Mutations in a minibinder against a DUF541 domain-containing protein

The target is the DUF541 domain-containing protein of Lautropia mirabilis.

Target sequence: MALYNAFPLNMANAASRPANQPRQGSGLRNTTRLLAGLLTAGSASAWAAGPSVDLEASVSQQFPNDQMRVQLVKESRGHTIETLNAQVIEAINQALEKARTAPTVKAYANGINTHQEWNKNGEPDGWEVRGSLVLEGTDTAAVAHLAGQLASTLQLDGVTYQLSTARRHAEENNLIQQAADAFRARAHATATAFGYKSYEIKQFRLDSNHRSDSDSIGAYAVLASRSIESDRQRPSVPGEGGDTTITLTVRGTIELR

Starting binder sequence: MKLTHKQKLMLRLYKEFLKAPKKKFPKQITDEVVEELIEEFIEELLKNDSDIVPPDKLILEKN

All structures and binding outcomes here are predicted rather than measured.

The first candidate combines L9I, F41R and I59L. Binder Leu9, in the first helix, rests against target Glu172, Asn173, Ile176 and Leu206; binder Phe41, in the second, meets target Phe204; and loop residue Ile59 has no stable partner. The predicted effect is strongly negative. No reliable pose emerges, possibly because a β-branched residue and a charge disturb two nonpolar contacts.

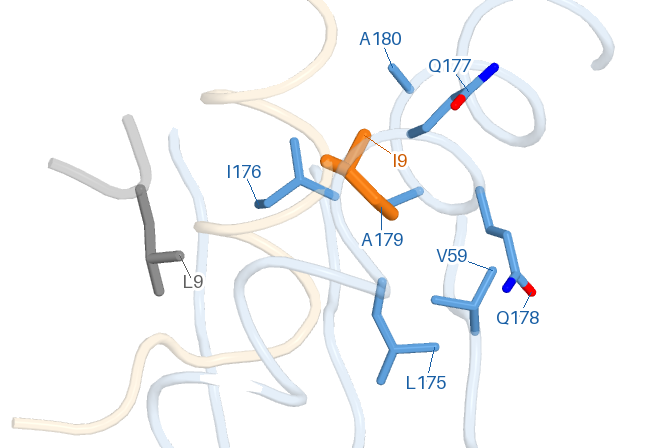
L9I overlaid on the earlier pose near target Ile176 and Ala180, with the old side chain gray, the new one orange and target residues blue. The close-ups each come from a single predicted structure, whose polar contacts are dashed; the discussion ignores those that don't recur across predictions.

The next candidate carries R12K, I52Y and L58I. In the starting binder, helical Arg12 lies against target Ile176, while in the loop Ile52 grazes target Arg205 and Leu58 makes no lasting contact. The calculation favors this set, which becomes the running best. In a shifted pose, Lys12 keeps the Ile176 contact and hydrogen-bonds to the backbone of target Asn173, and binder Asn63 reaches target His188 and Lys197. These additions may explain the gain, since Tyr52 and Ile58 touch the target only lightly.

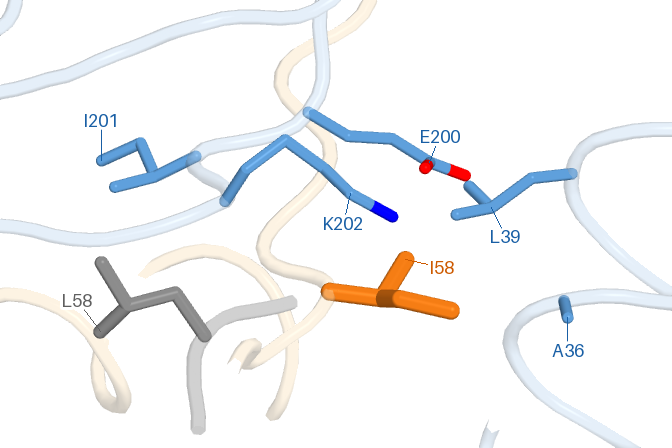
L58I near target Glu200, Ile201 and Lys202, with the old binder overlaid on the new pose.

E43A, Y52L and E61L follow. Binder Glu43 has no target partner, Tyr52 brushes target Tyr4, and Glu61 shares a backbone hydrogen bond with target Tyr199. The candidate is disfavored relative to the running best. The pose moves, Leu61 meets Tyr199 without that bond, and binder Asn63 stops packing against target Lys197, suggesting a looser hold by the binder's tail.

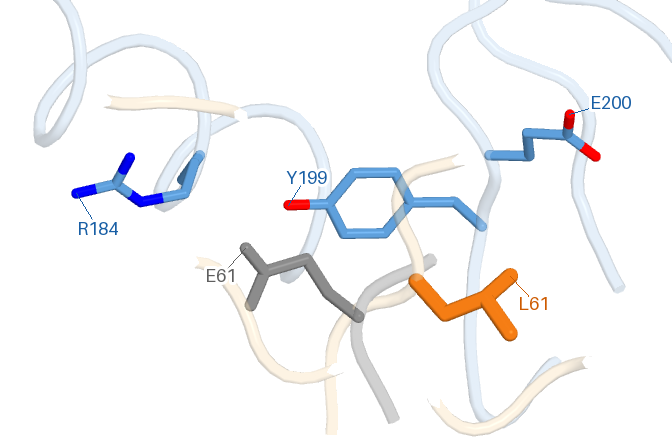
E61L with target Arg184, Tyr199 and Glu200.

Another candidate introduces L9Q, L37H and K57R. Of the residues replaced, only Leu9 engages the target, at a patch including Ile176 and Leu206. The combination is predicted to be severely damaging. The binder cannot be placed with confidence; polar glutamine plausibly suits this greasy patch poorly, though the other mutations may contribute.

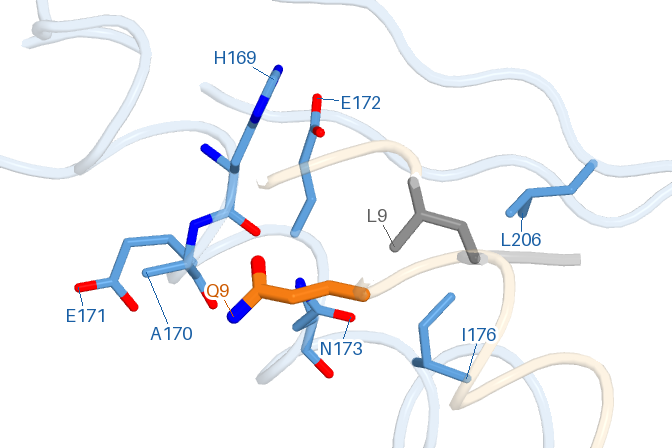
L9Q overlaid on the earlier pose near target Glu172, Asn173, Ile176 and Leu206.

K12R and L13M alter the binder's first helix, where Lys12 contacts target Asn173 and Ile176, and Leu13 sits among target Ile176, Ala180, Phe204, Leu206 and Val250. The calculation strongly disfavors the pair. As the pose shifts, Arg12 lacks the bond to Asn173, and Met13 trades target Leu206 for Ala179. Branched leucine may fill this hollow better than flexible methionine, but neither mutation is tested alone.

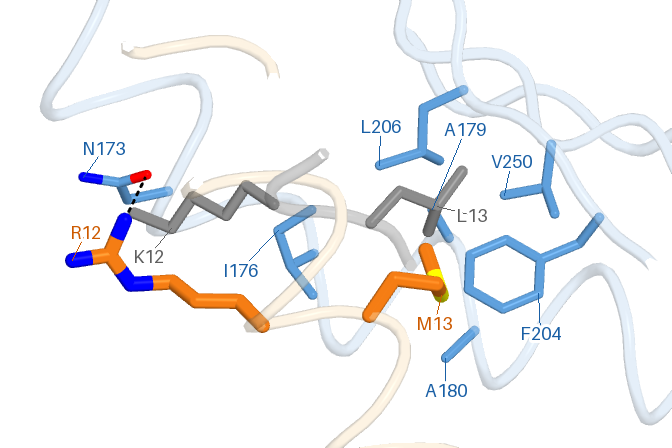
L13M and K12R with target Asn173, Ile176, Ala179 and Leu206.

F17L is paired with E43K. Binder Phe17, in the first helix, spans target Ala180, Phe183, Arg184, Ile201, Phe204 and Val250, whereas binder Glu43 lies outside the interface. The predicted effect is negative. Leu17 retains only Ala180, Ile201 and Phe204, and the pose changes, probably because leucine is too small to replace the ring.

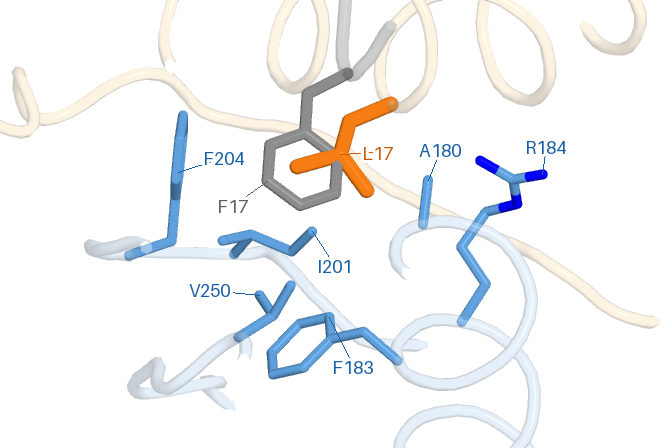
F17L with target Ala180, Phe183, Arg184, Ile201, Phe204 and Val250.

K24Q and D56K replace binder Lys24, which has no regular partner, and Asp56, which skims target Tyr4 and Lys202. Predicted to be advantageous, both are carried into the running best. Neither new residue holds the target, but in the adjusted pose binder Glu61 gains a hydrogen bond to target His188, while bonds to target Arg184 and Lys197 disappear. The contacts do not clearly explain the improvement.

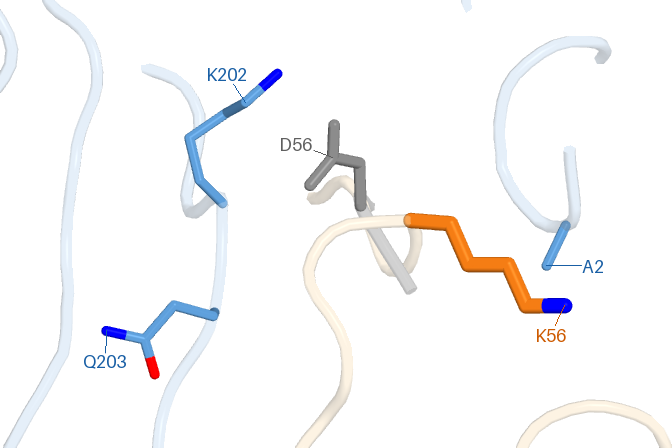
D56K with target Ala2, Lys202 and Gln203.

H5Y and M10K come next, both in the first helix. Binder His5 leans on target His169 and hydrogen-bonds to Glu172; binder Met10 covers target Phe204, Arg205 and Leu206. This candidate is heavily disfavored by the calculation. Tyr5 keeps both partners, but Lys10 hardly reaches the strand, and the displaced binder loses contacts with target Glu200 and Ile201. A charge on this largely nonpolar surface is the likelier cause.

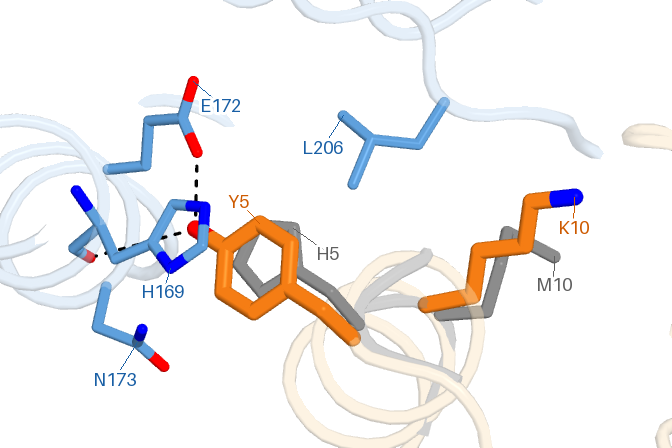
H5Y and M10K near target His169, Glu172 and Leu206, with the old binder overlaid on the new pose.

F17V, D51P and I59N are tried together. Binder Phe17 fills its hydrophobic site, Asp51 lies near the like charge of target Asp207, and binder Ile59 now pairs its backbone with target Ile201. The prediction is of a large negative effect. No dependable pose is found, consistent with position 17 needing bulk, although the loop mutations could also matter.

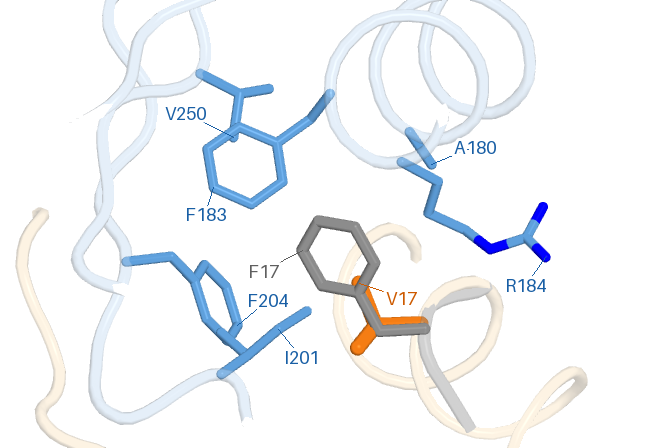
F17V overlaid on the earlier pose near target Phe183, Ile201 and Phe204.

H5Y is then combined with P55V. Binder His5 contacts target His169 and Glu172, and binder Pro55 only grazes target Lys202 and Gln203. The pair is predicted to be tolerated, with no real change, and the running best stands. Val55 forms a backbone hydrogen bond with Lys202, perhaps offset by losses such as the bond from binder Lys12 to target Asn173. Tolerance of Tyr5 here points to M10K in the earlier pairing.

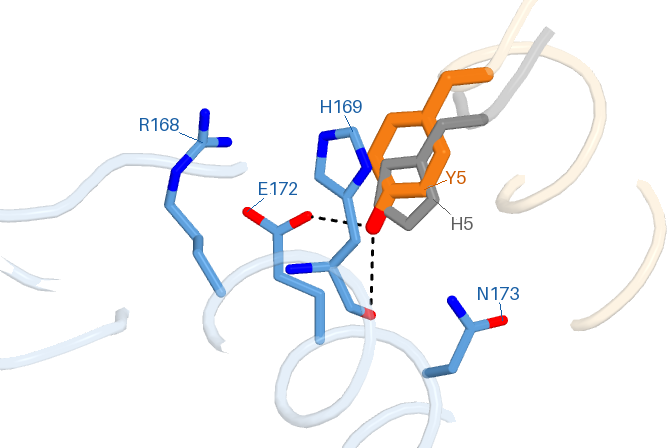
H5Y with target Arg168, His169, Glu172 and Asn173.

I29V and I58W change two binder loop residues: Ile29 brushes target Leu9, and Ile58 rests on target Glu200. The calculation finds them highly damaging. Trp58 finds no stable partner, and the shifted binder loses its backbone bond to target Ile201 and salt bridge to target Arg184. Tryptophan may be too bulky to lie along this strand.

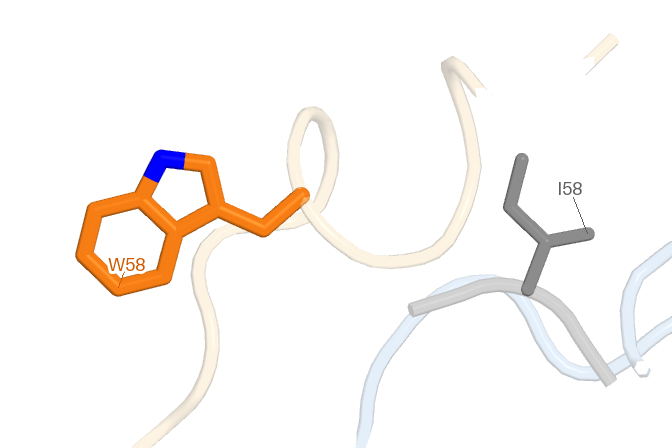
I58W with the old binder overlaid on the new pose and no target residue close enough to draw.

In the candidate with D51E and Y52Q, the residues replaced are binder Asp51, near target Asp207, and binder Tyr52, lightly touching target Gln203, Phe204 and Arg205. The predicted effect is about neutral, and neither mutation is kept. Gln52 hydrogen-bonds to Gln203 and Glu51 avoids the like-charge pairing, but such polar adjustments may be worth little in competition with water.

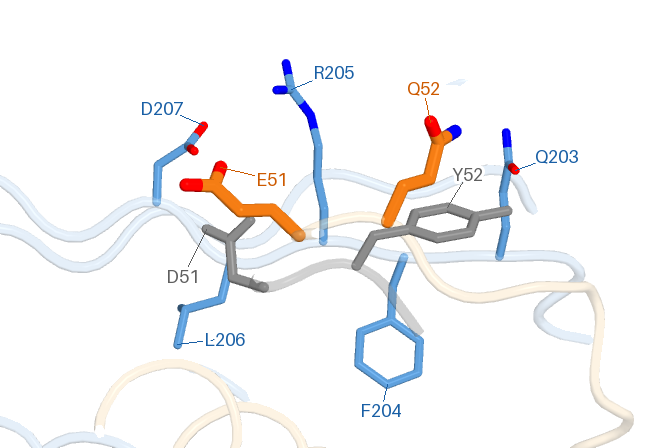
Y52Q and D51E with target Gln203, Arg205 and Asp207.

M10R and K12R affect binder Met10, lying across target Phe204 to Leu206, and binder Lys12, bonded to target Asn173. The result is strongly disfavored by the calculation. Arg12 preserves that bond, but Arg10 makes only glancing contact, and the binder's tail leaves target Glu200 and Ile201. The resemblance to M10K suggests that position 10 accommodates positive charge poorly.

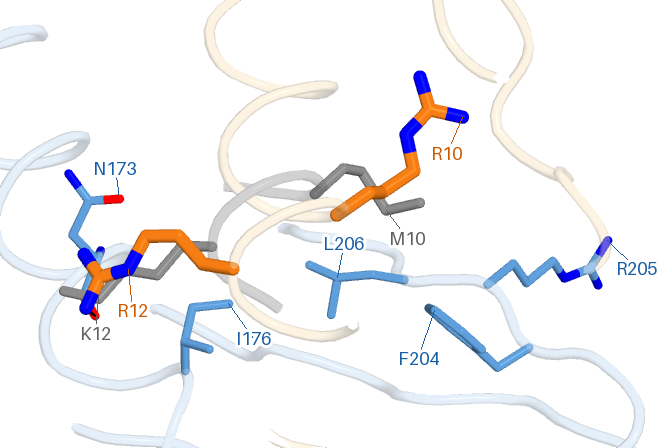
K12R and M10R with target Asn173, Ile176, Phe204 and Leu206.

F25W and F41L replace two binder phenylalanines: Phe25, in a loop touching target Leu9, and Phe41, against target Phe204. Their predicted effect is sharply negative. Leu41 loses the contact, and the pose changes, leaving Trp25 beside target Glu200 and Ile201. Loss of aromatic packing at position 41 is one plausible cause, and the larger ring at 25 another.

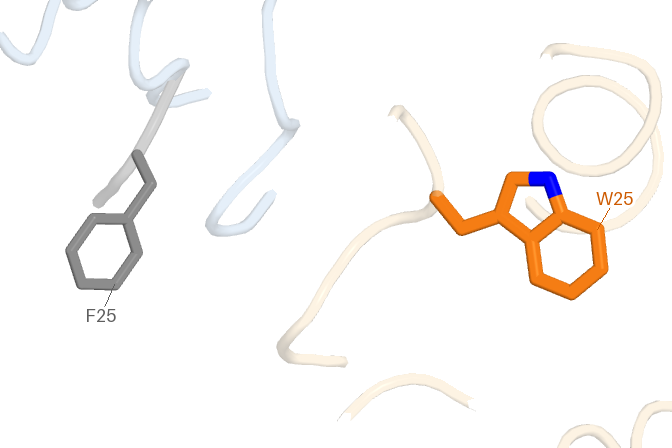
F25W with the old binder overlaid on the new pose and no target residue within drawing range.

P55V is next paired with N63A. Binder Pro55 skims target Lys202 and Gln203, while binder Asn63 hydrogen-bonds to target His188, Thr192 and Lys197. The calculation favors this candidate, making it the running best. Val55 bonds to the backbone of Lys202 and nestles against target Ile201 and Phe204, and binder Tyr52 packs more fully, although binder Ile59 lets go of Ile201. Ala63 holds only Lys197, keeping the backbone bond. Valine supplies the amide hydrogen that proline lacks, which may help, but P55V brought no net gain alongside H5Y, so the credit stays with the pair.

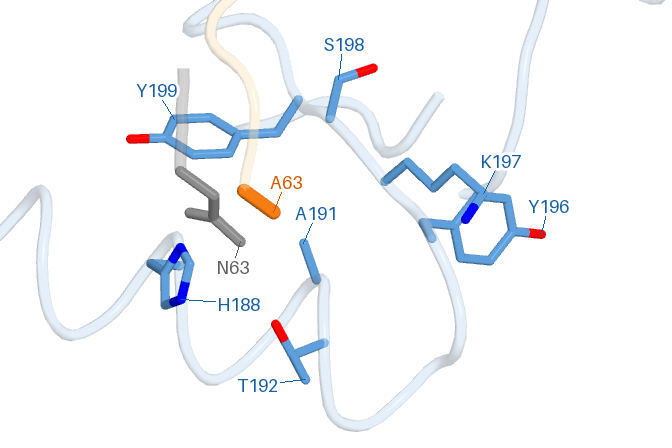
N63A with target His188, Thr192 and Lys197.

This candidate is the best overall and is predicted to be far better than the start. It carries R12K, K24Q, I52Y, P55V, D56K, L58I and N63A.

Final binder sequence: MKLTHKQKLMLKLYKEFLKAPKKQFPKQITDEVVEELIEEFIEELLKNDSDYVPVKKIILEKA

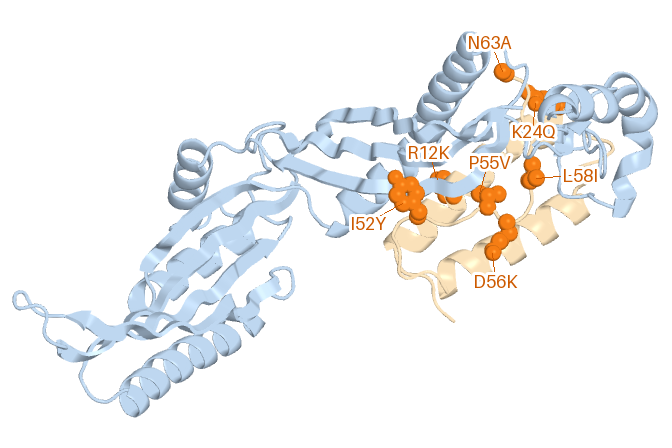
The final complex, with the target pale blue, the binder pale orange and side chains that differ from the start as orange spheres.

The predictions favor a binder that lays a hydrophobic helix face between the target helix bearing Ile176 and Ala180 and the strand bearing Phe204 and Leu206. On the binder, this means leucines at 9 and 13, uncharged methionine at 10 and a large aromatic ring at 17, with Tyr14 and Phe41 also meeting target Phe204. At the rim, binder Lys12 supplies a hydrogen bond, and position 5 appears to accept histidine or tyrosine.

They also favor a tail that follows the target strand, with binder Val53, Val55, Glu61 and Ala63 forming backbone hydrogen bonds to target Phe204, Lys202, Tyr199 and Lys197, respectively. Binder Asp51 and Glu61 add salt bridges to target Arg205 and Arg184. Although no mutation is tested alone, the disfavored candidates argue against replacing binder Leu9, Leu13 or Phe41, placing positive charge at 10, shrinking residue 17, or introducing tryptophan at 58 or leucine at 61.